# Shaping a minibinder against a DUF3788 protein

The target is a DUF3788 domain-containing protein from Bacillota, and the sequence used may represent just one domain of it. Its binding site spans several strands and their neighboring loops, mixing aromatic, polar and charged side chains. The binder was a helical miniprotein of 78 residues.

Target sequence: MQEVFPTNQELNEMLGTEKYNVWVGICNLVENLYEMDILRKNTSWNNWKYEHKYRRGGKTLCTLYAKDNCFCIQIIFGKDERAKFENEQHTYSDEIQSIYNNSTTYHDGKWMYFEPVNSLLEDIQKLLHIKRLPNKK

Starting binder: SKKEILRKLLKSLDENVNIHAIMKGLEPFLTNPELKSIVDKLWSFLYDKFTTDDDASEEEIKKQVRKYLKQLLKVVNN

Backbone model:
Amino acid sequence: MQEVFPTNQELNEMLGTEKYNVWVGICNLVENLYEMDILRKNTSWNNWKYEHKYRRGGKTLCTLYAKDNCFCIQIIFGKDERAKFENEQHTYSDEIQSIYNNSTTYHDGKWMYFEPVNSLLEDIQKLLHIKRLPNKK
Amino acid sequence: SKKEILRKLLKSLDENVNIHAIMKGLEPFLTNPELKSIVDKLWSFLYDKFTTDDDASEEEIKKQVRKYLKQLLKVVNN
Repeated sequence: MQEVFPTNQELNEMLGTEKYNVWVGICNLVENLYEMDILRKNTSWNNWKYEHKYRRGGKTLCTLYAKDNCFCIQIIFGKDERAKFENEQHTYSDEIQSIYNNSTTYHDGKWMYFEPVNSLLEDIQKLLHIKRLPNKK
Repeated sequence: SKKEILRKLLKSLDENVNIHAIMKGLEPFLTNPELKSIVDKLWSFLYDKFTTDDDASEEEIKKQVRKYLKQLLKVVNN
């Protein structure tokens, strides 16, 4: 088994510099606000190659998936988190509102799954805040 | 048909698994209460596996999804 999570240089080459900078921006955002465990592995879900998951206390905050020239973030809201977002929805960009409203609710779970760009980083921070209060100082 | 949908989803578990396609592909089954009950369990199972800490491997998750799809197929064939 030689498939380990890529180095920063390998990830940069795989994603290209523009997308890699967005990836780093998300990682910095999470790691500056939260004390999280980081799980990195190979994956076969949804045709991705690599998984970079933030979790703590048995709960996943968000997951990043990467493959050649592409990555995405997955944020999953349960029932209470959906209610909180819907009450605050008007404070988000049109892009996030569209992503949320176009996401299917499967039983109680709402799976937001999209390719982030720099202009969405503030909204992503707010989405994560629904799931967990920042705990790093 | 629902039967053809389920066979296609089962085959996809042996290839490149697309969890979102599997979950989305089951929406047509919600109009029948017996089928809906099984779909809700499958969706709840995936929710738990992708939101909680557990030791299940990807292959163990695929195995359980296959069991749910086979349960749906059994009901559809009835």

All structures and outcomes here were computed, so every statement about binding is a prediction from a modeled interface and not a measurement. Each mutant was built on the best design so far, the baseline, and compared with it. Mutated residues always belong to the binder.

## The aromatic patch around target Trp111

The first mutant changed His20 to Phe in helix 2 and Trp43 to Tyr in helix 3. His20 had hydrogen-bonded to target Gln74 and rested against Trp111 and Tyr113, while Trp43 lay on target Tyr106 and His107. The pair was predicted to be advantageous and became the baseline. Phe20 gave up the hydrogen bond but kept both aromatic partners and added target Asn46, and Tyr43 retained the tryptophan's contacts. A nonpolar ring may suit this patch better than histidine, though neither mutation was tested alone.

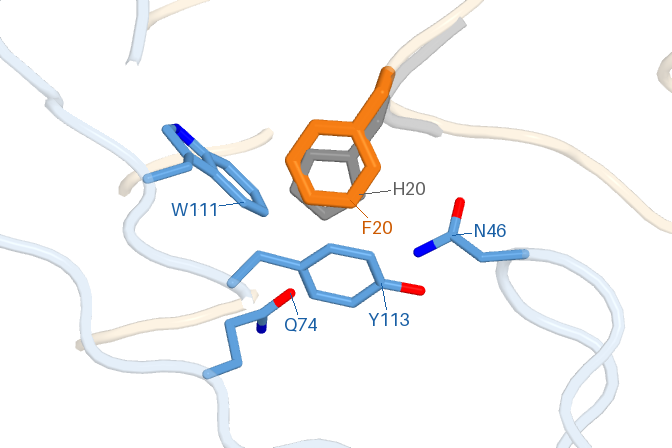
His20 to Phe beside target Asn46, Gln74, Trp111 and Tyr113, with the old side chain gray, the new one orange and target residues blue. The close-ups each come from a single predicted structure, whose polar contacts are dashed; a bond that most other predictions lack is treated as absent in the text.

Next came Phe20 to Leu, with Leu46 to Tyr and Phe50 to Met in helix 3. All three original residues touched target Trp111, and Phe50 also reached Trp45. This mutant underperformed badly in silico. Leu20 lost target Asn46, and Met50 lost Trp45, which Tyr46 picked up. Binder Ile19 also came away from target Trp111, suggesting that the reshuffled hydrophobic cluster fitted less well.

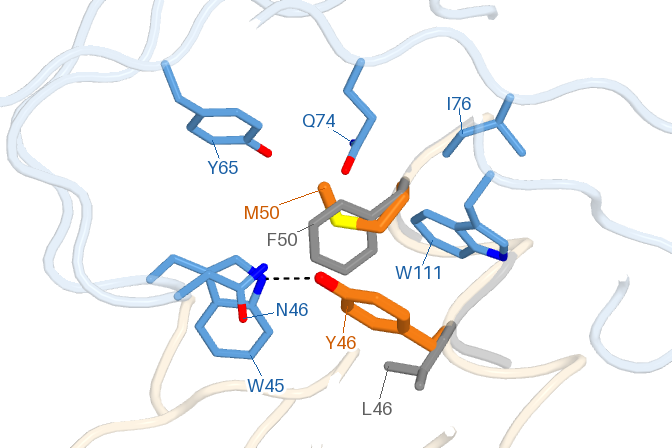
Phe50 to Met and Leu46 to Tyr near target Trp45, Ile76 and Trp111.

## Around the target's Trp45 loop

Asn18 to Tyr, in the loop before helix 2, was paired with Glu58 to Leu in helix 4. Asn18 only grazed target Asn46, whereas Glu58 formed a salt bridge with target Lys41, hydrogen-bonded to Thr43 and Ser44, and lay against Trp45. The result was computed to be strongly unfavorable. Tyr18 settled against target Asn46, but Leu58 kept only Trp45. Leucine cannot replace a carboxylate's polar bonds, which was the likely cost.

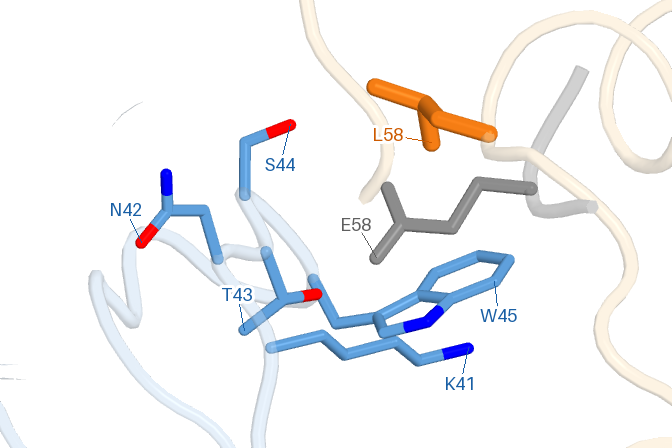
Glu58 to Leu beside the target stretch from Lys41 to Trp45.

Another mutant combined Val17 to Ile, Phe20 to Met and Phe50 to Leu. Val17, a loop residue, touched target Trp45 and shared a backbone hydrogen bond with Asn46, while both phenylalanines met target Trp111. The combination was predicted to be severely damaging, and no reliable bound arrangement emerged. Removing two rings at once may have left the hydrophobic center underfilled.

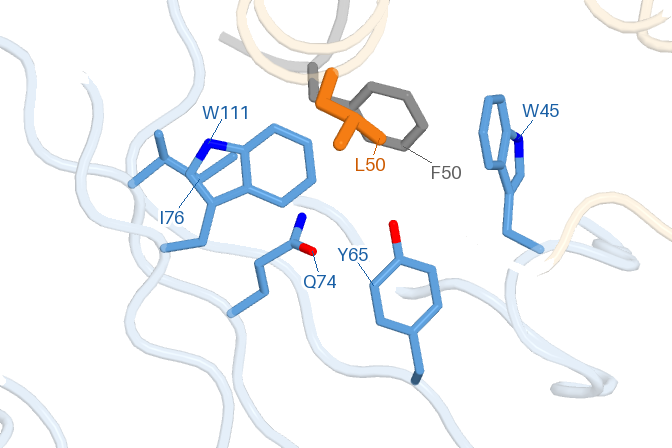
Phe50 to Leu among target Trp45, Tyr65, Gln74, Ile76 and Trp111.

Phe20 to Trp and Glu58 to Trp put large rings at the aromatic patch and at the polar contact with target Lys41, Thr43 and Ser44. This pair underperformed by a wide margin in silico. Trp20 touched only target Trp111 and Trp58 only Trp45, while binder Val17 and Ile19 each lost a tryptophan contact. The added bulk probably disturbed neighboring packing, on top of erasing the glutamate's bonds.

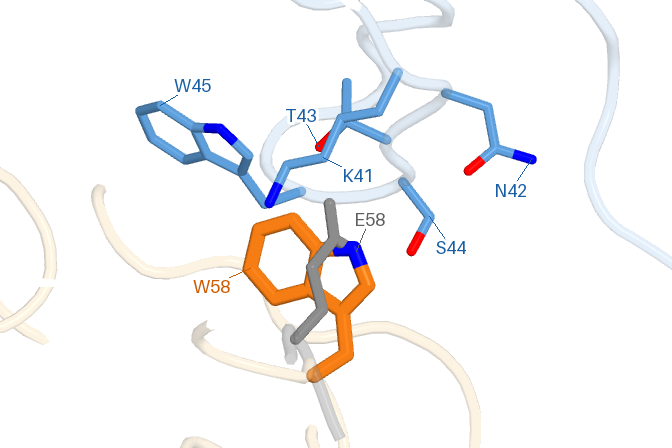
Glu58 to Trp next to target Lys41, Thr43, Ser44 and Trp45.

## Helix 3 and the flanking contacts

Asn18 to Asp was tried with Thr51 to Asp, near the end of helix 3. Asn18 made little contact, while Thr51 touched target Ile76 and bonded backbone to backbone with Thr60. The mutations were predicted to be tolerated, leaving the baseline in place. Asp18 stayed peripheral, but Asp51 gained salt bridges with target Lys59 and Lys131. The contacts did not explain why those bridges brought no net gain.

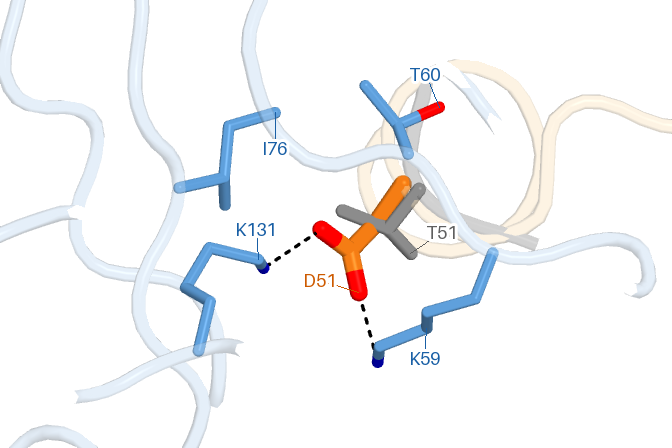
Thr51 to Asp with target Lys59, Thr60, Ile76 and Lys131.

The following mutant carried Ile19 to Asn, in helix 2, and Tyr43 to Leu. Ile19 contacted both target Trp45 and Trp111, and Tyr43 covered target Tyr106 and His107. The change was computed to be highly unfavorable. Asn19 kept its backbone bond to target Asn46 but lost Trp111, and Leu43 lost target His107. A polar amide between tryptophans and the loss of a flat ring were both plausible causes.

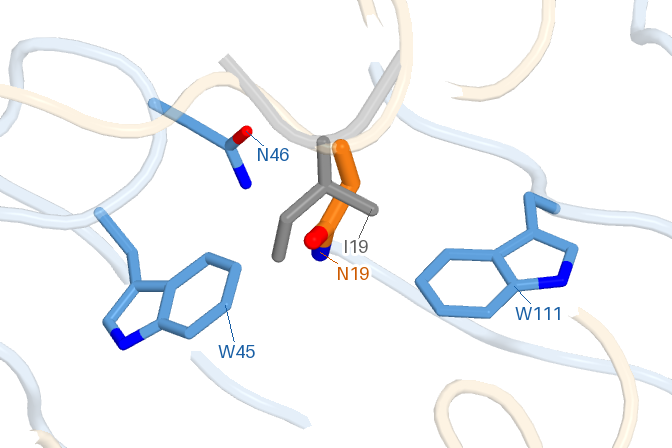
Ile19 to Asn beside target Trp45, Asn46 and Trp111.

Three helix 2 mutations were then combined: Ile19 to Val, Phe20 to Met and Glu27 to Phe. The first two positions adjoined target Trp111, and Glu27 hydrogen-bonded to target Tyr106. The set was predicted to be tolerated and was not carried forward. Val19 lost both target tryptophans and Met20 retained only Trp111, while Phe27 lay against target Thr104 and Tyr106. That new packing may have offset the losses; either way, position 20 did not strictly require a ring.

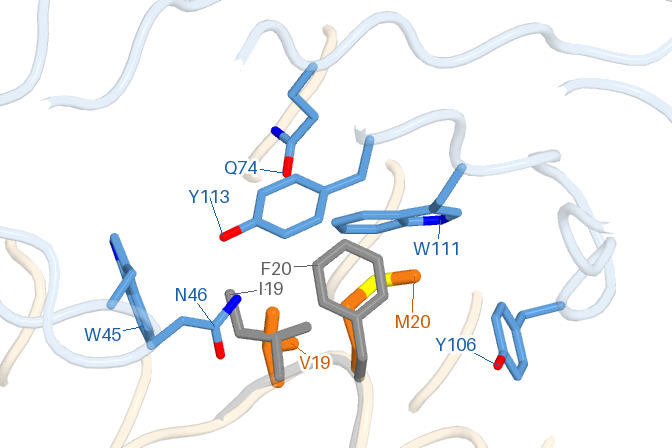
Phe20 to Met and Ile19 to Val near target Trp45, Asn46, Trp111 and Tyr113.

Phe20 to Glu, Tyr47 to Met and Phe50 to Met replaced three aromatic residues. The phenylalanines flanked target Trp111, and Tyr47, in helix 3, rested on target Ile76, Gly78 and Gly109. The mutant greatly underperformed in silico and could not be placed confidently on the target. Burying a charge at position 20 while removing two other rings probably undermined the interface core.

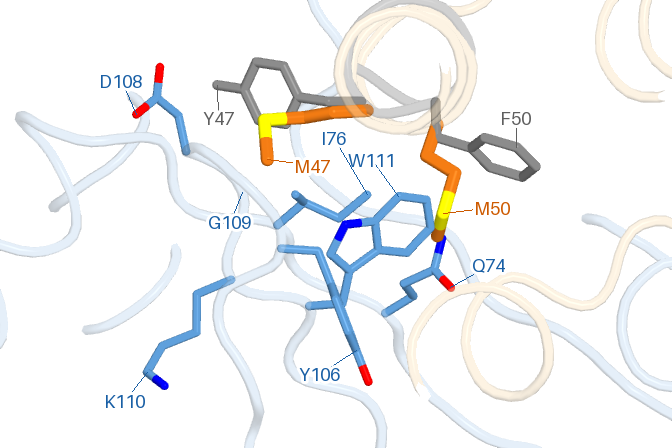
Phe50 to Met and Tyr47 to Met, overlaid on the earlier design's pose, near target Ile76, Gly109 and Trp111.

Tyr43 to His and Glu58 to Gln altered the contacts with target Tyr106 and His107 and with the target stretch from Lys41 to Trp45. They were predicted to be very damaging, and the binding mode became uncertain. Glutamine has glutamate's shape without its charge, so the charge may matter, although the smaller ring at position 43 could equally have been responsible.

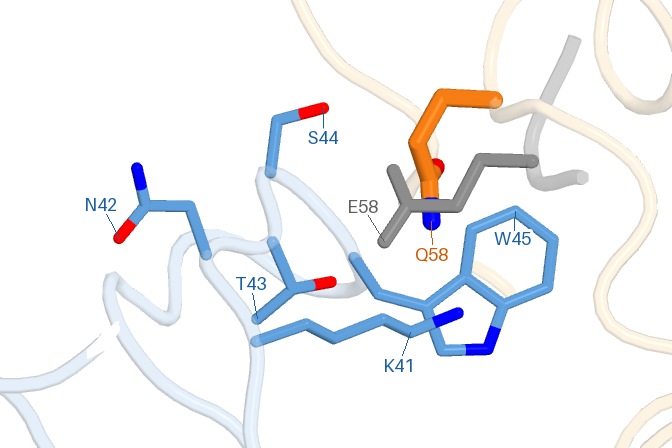
Glu58 to Gln alongside target Lys41, Thr43, Ser44 and Trp45.

Phe50 to Val was joined by two loop mutations, Asn16 to Arg and Asp54 to Pro. Phe50 spanned the two target tryptophans, Asn16 brushed target Ser44 and Asn47, and Asp54 formed salt bridges with target Lys53 and Arg55. The trio was computed to be deeply unfavorable, with no dependable model of the complex. Valine has far less reach than phenylalanine, and proline cannot make salt bridges, so two anchors may have gone together.

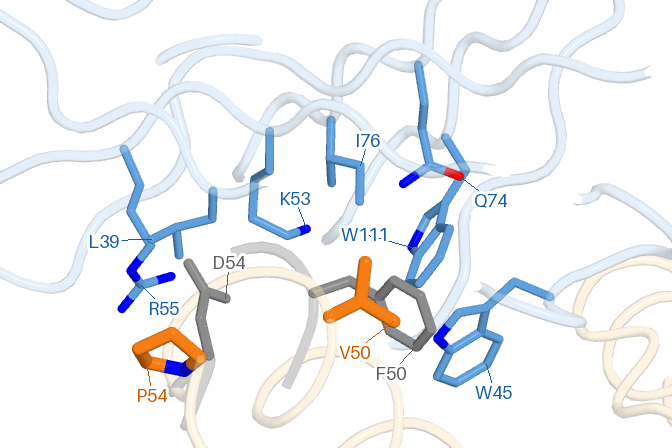
Phe50 to Val and Asp54 to Pro near target Trp45, Lys53, Arg55 and Trp111.

The next combination was Tyr43 to Trp, Phe50 to Leu and Lys62 to Arg. Tyr43 sat on target Tyr106 and His107, while Phe50 and Lys62, in helix 4, both touched target Trp45. It underperformed heavily in silico, leaving its placement unresolved. Trp43 had been accommodated in the starting design and arginine resembles lysine, making Leu50 the leading suspect.

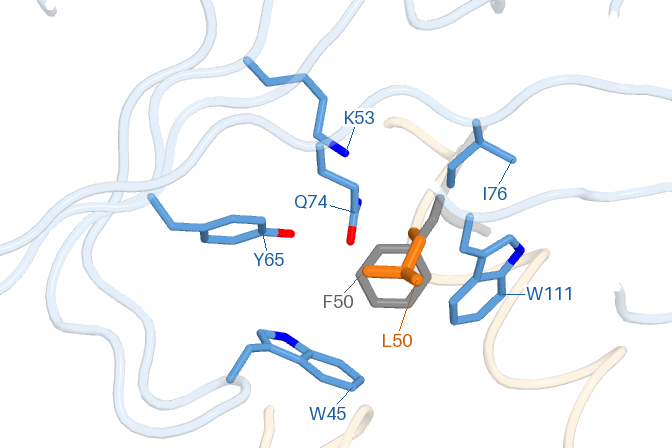
Phe50 to Leu with target Trp45, Lys53, Ile76 and Trp111.

Lys24 to Val, in helix 2, accompanied Phe50 to Ile and Thr51 to Ala. Lys24 scarcely reached target Tyr106, while the other two lay by target Trp45, Trp111, Thr60 and Ile76. These mutations were predicted to be severely damaging and gave no trustworthy complex. The recurring pattern suggested that an aliphatic side chain could not stand in for Phe50.

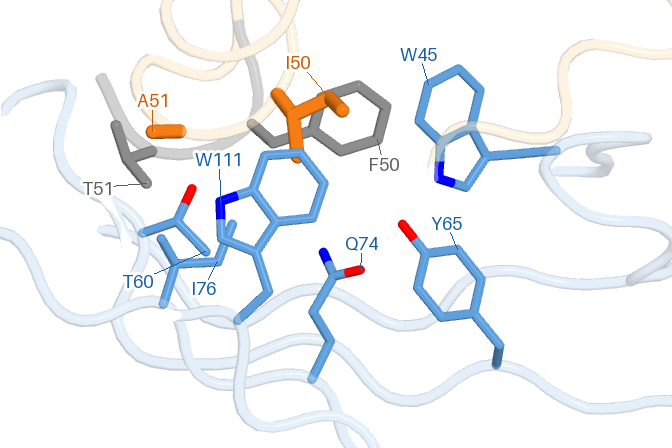
Phe50 to Ile and Thr51 to Ala near target Trp45, Thr60, Ile76 and Trp111.

Glu27 to His and Tyr47 to His replaced the hydrogen bond to target Tyr106 and the ring over target Ile76, Gly78 and Gly109. The pair was computed to be unfavorable, though less drastically. His27 made no lasting contact, and His47 kept only target Ile76. Glycines expose backbone on which a broad ring can lie, and histidine was probably too small to cover it.

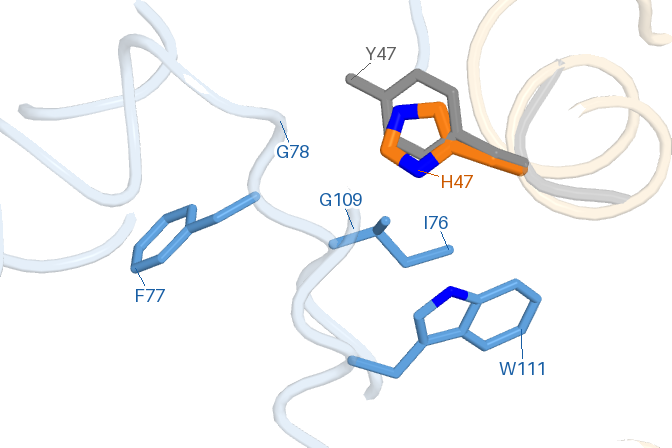
Tyr47 to His beside target Ile76, Gly78, Gly109 and Trp111.

## The basic patch and the connecting loops

Thr51 to Asp returned, now with Thr52 to Gly and Lys63 to Glu. Thr51 met target Thr60 and Ile76, Thr52 lightly touched target Gly58, and Lys63, in helix 4, had no stable partner on the target. This mutant outperformed the baseline in silico and replaced it. Asp51 again bridged to target Lys59 and Lys131, the Gly52 backbone hydrogen-bonded to target Arg55, and Glu63 stayed clear of the interface.

Because Asp51 had brought no gain alongside Asp18, it could not take the credit alone. Glycine may have let the end of the helix fit more closely, and Glu63 may have helped through overall charge.

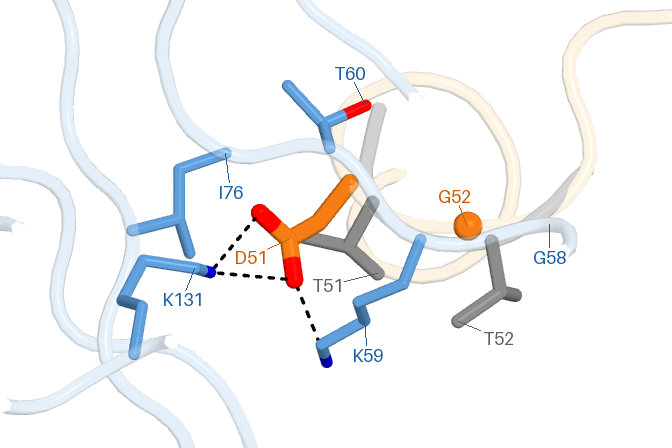
Thr51 to Asp and Thr52 to Gly near target Gly58, Lys59, Thr60, Ile76 and Lys131.

The loop before helix 2 then received Asn16 to Gly, Val17 to Gly and Asn18 to Asp. Asn16 hydrogen-bonded to target Asn47, Val17 touched target Trp45, and Asn18 remained marginal. The changes were predicted to be tolerated, so the baseline stood. Gly17 kept the backbone bond to target Asn46, Gly16 gained one to target Ser44, and binder Leu13 now met target Trp45. This loop seemed to work largely through its backbone.

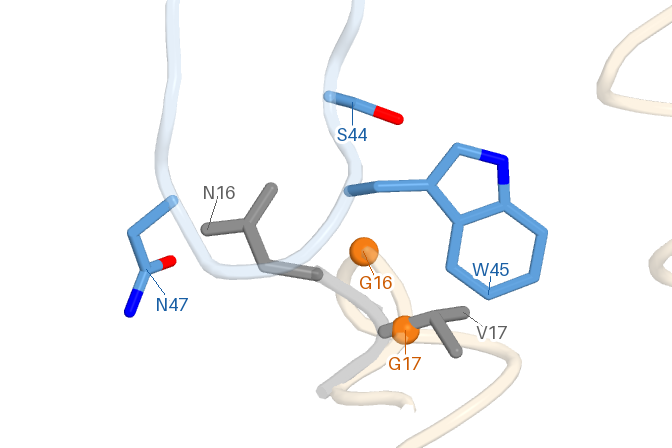
Val17 to Gly and Asn16 to Gly beside target Ser44, Trp45 and Asn47.

Tyr43 to Lys was combined with Phe50 to Trp. Tyr43 lay on target Tyr106 and His107, and Phe50, besides touching the two tryptophans, now made backbone hydrogen bonds to target Lys53 and Thr60. The outcome was computed to be strongly unfavorable, without a credible bound structure. Tryptophan may have been too large for this spot, or lysine a poor substitute for the ring at position 43.

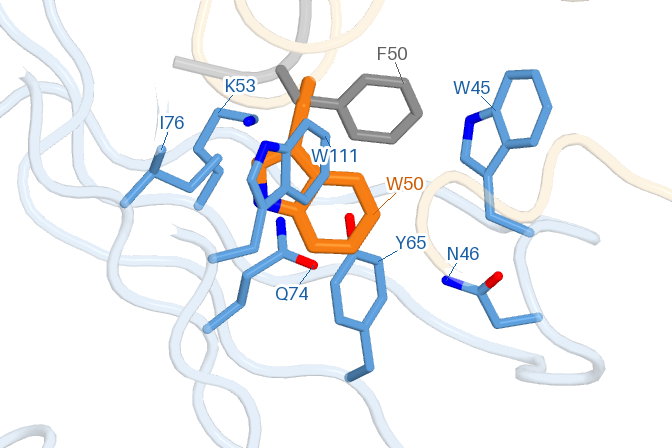
Phe50 to Trp, superimposed on the earlier design's pose, among target Trp45, Tyr65, Ile76 and Trp111.

## What this target wants from a binder

The best design carried His20 to Phe, Trp43 to Tyr, Thr51 to Asp, Thr52 to Gly and Lys63 to Glu. It far outperformed the starting binder in silico, and its interface was modeled with confidence.

Final binder: SKKEILRKLLKSLDENVNIFAIMKGLEPFLTNPELKSIVDKLYSFLYDKFDGDDDASEEEIKEQVRKYLKQLLKVVNN

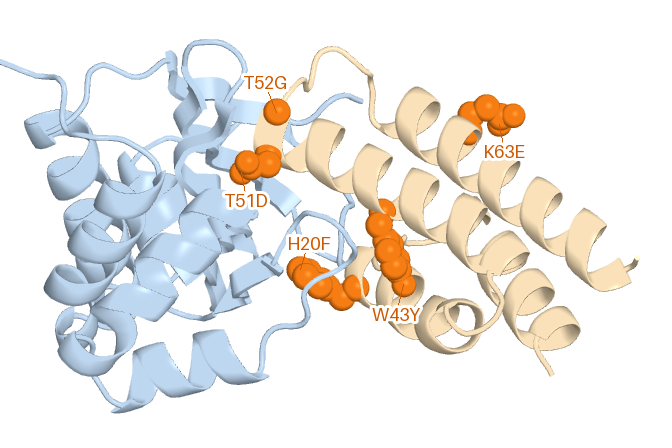
The whole final complex, with the target pale blue, the binder pale orange and side chains that differ from the start shown as orange spheres.

The predictions favor a hydrophobic core against target Trp45 and Trp111, built from binder Ile19, Phe20, Met23, Leu46 and Phe50. Every mutant that replaced Phe50 fared far worse, although each also carried other mutations. Position 20 favored phenylalanine but accepted methionine in one combination. Broad rings were preferred at position 43, over target Tyr106 and His107, and at position 47, over target Ile76 and Gly109.

Around that core, the predictions favor acidic residues: Glu58 hydrogen-bonding to the target's Trp45 loop, Asp54 by target Arg55, and Asp51 facing target Lys59 and Lys131, in company with Gly52 and Glu63. Binder positions 16 to 18 appeared more forgiving, provided the backbone bond to target Asn46 survived. The changes to avoid, judging from these combined mutants, are resizing Phe50, putting polar or oversized side chains at positions 19 and 20, giving up the broad rings at 43 and 47, and removing the carboxylate at 58.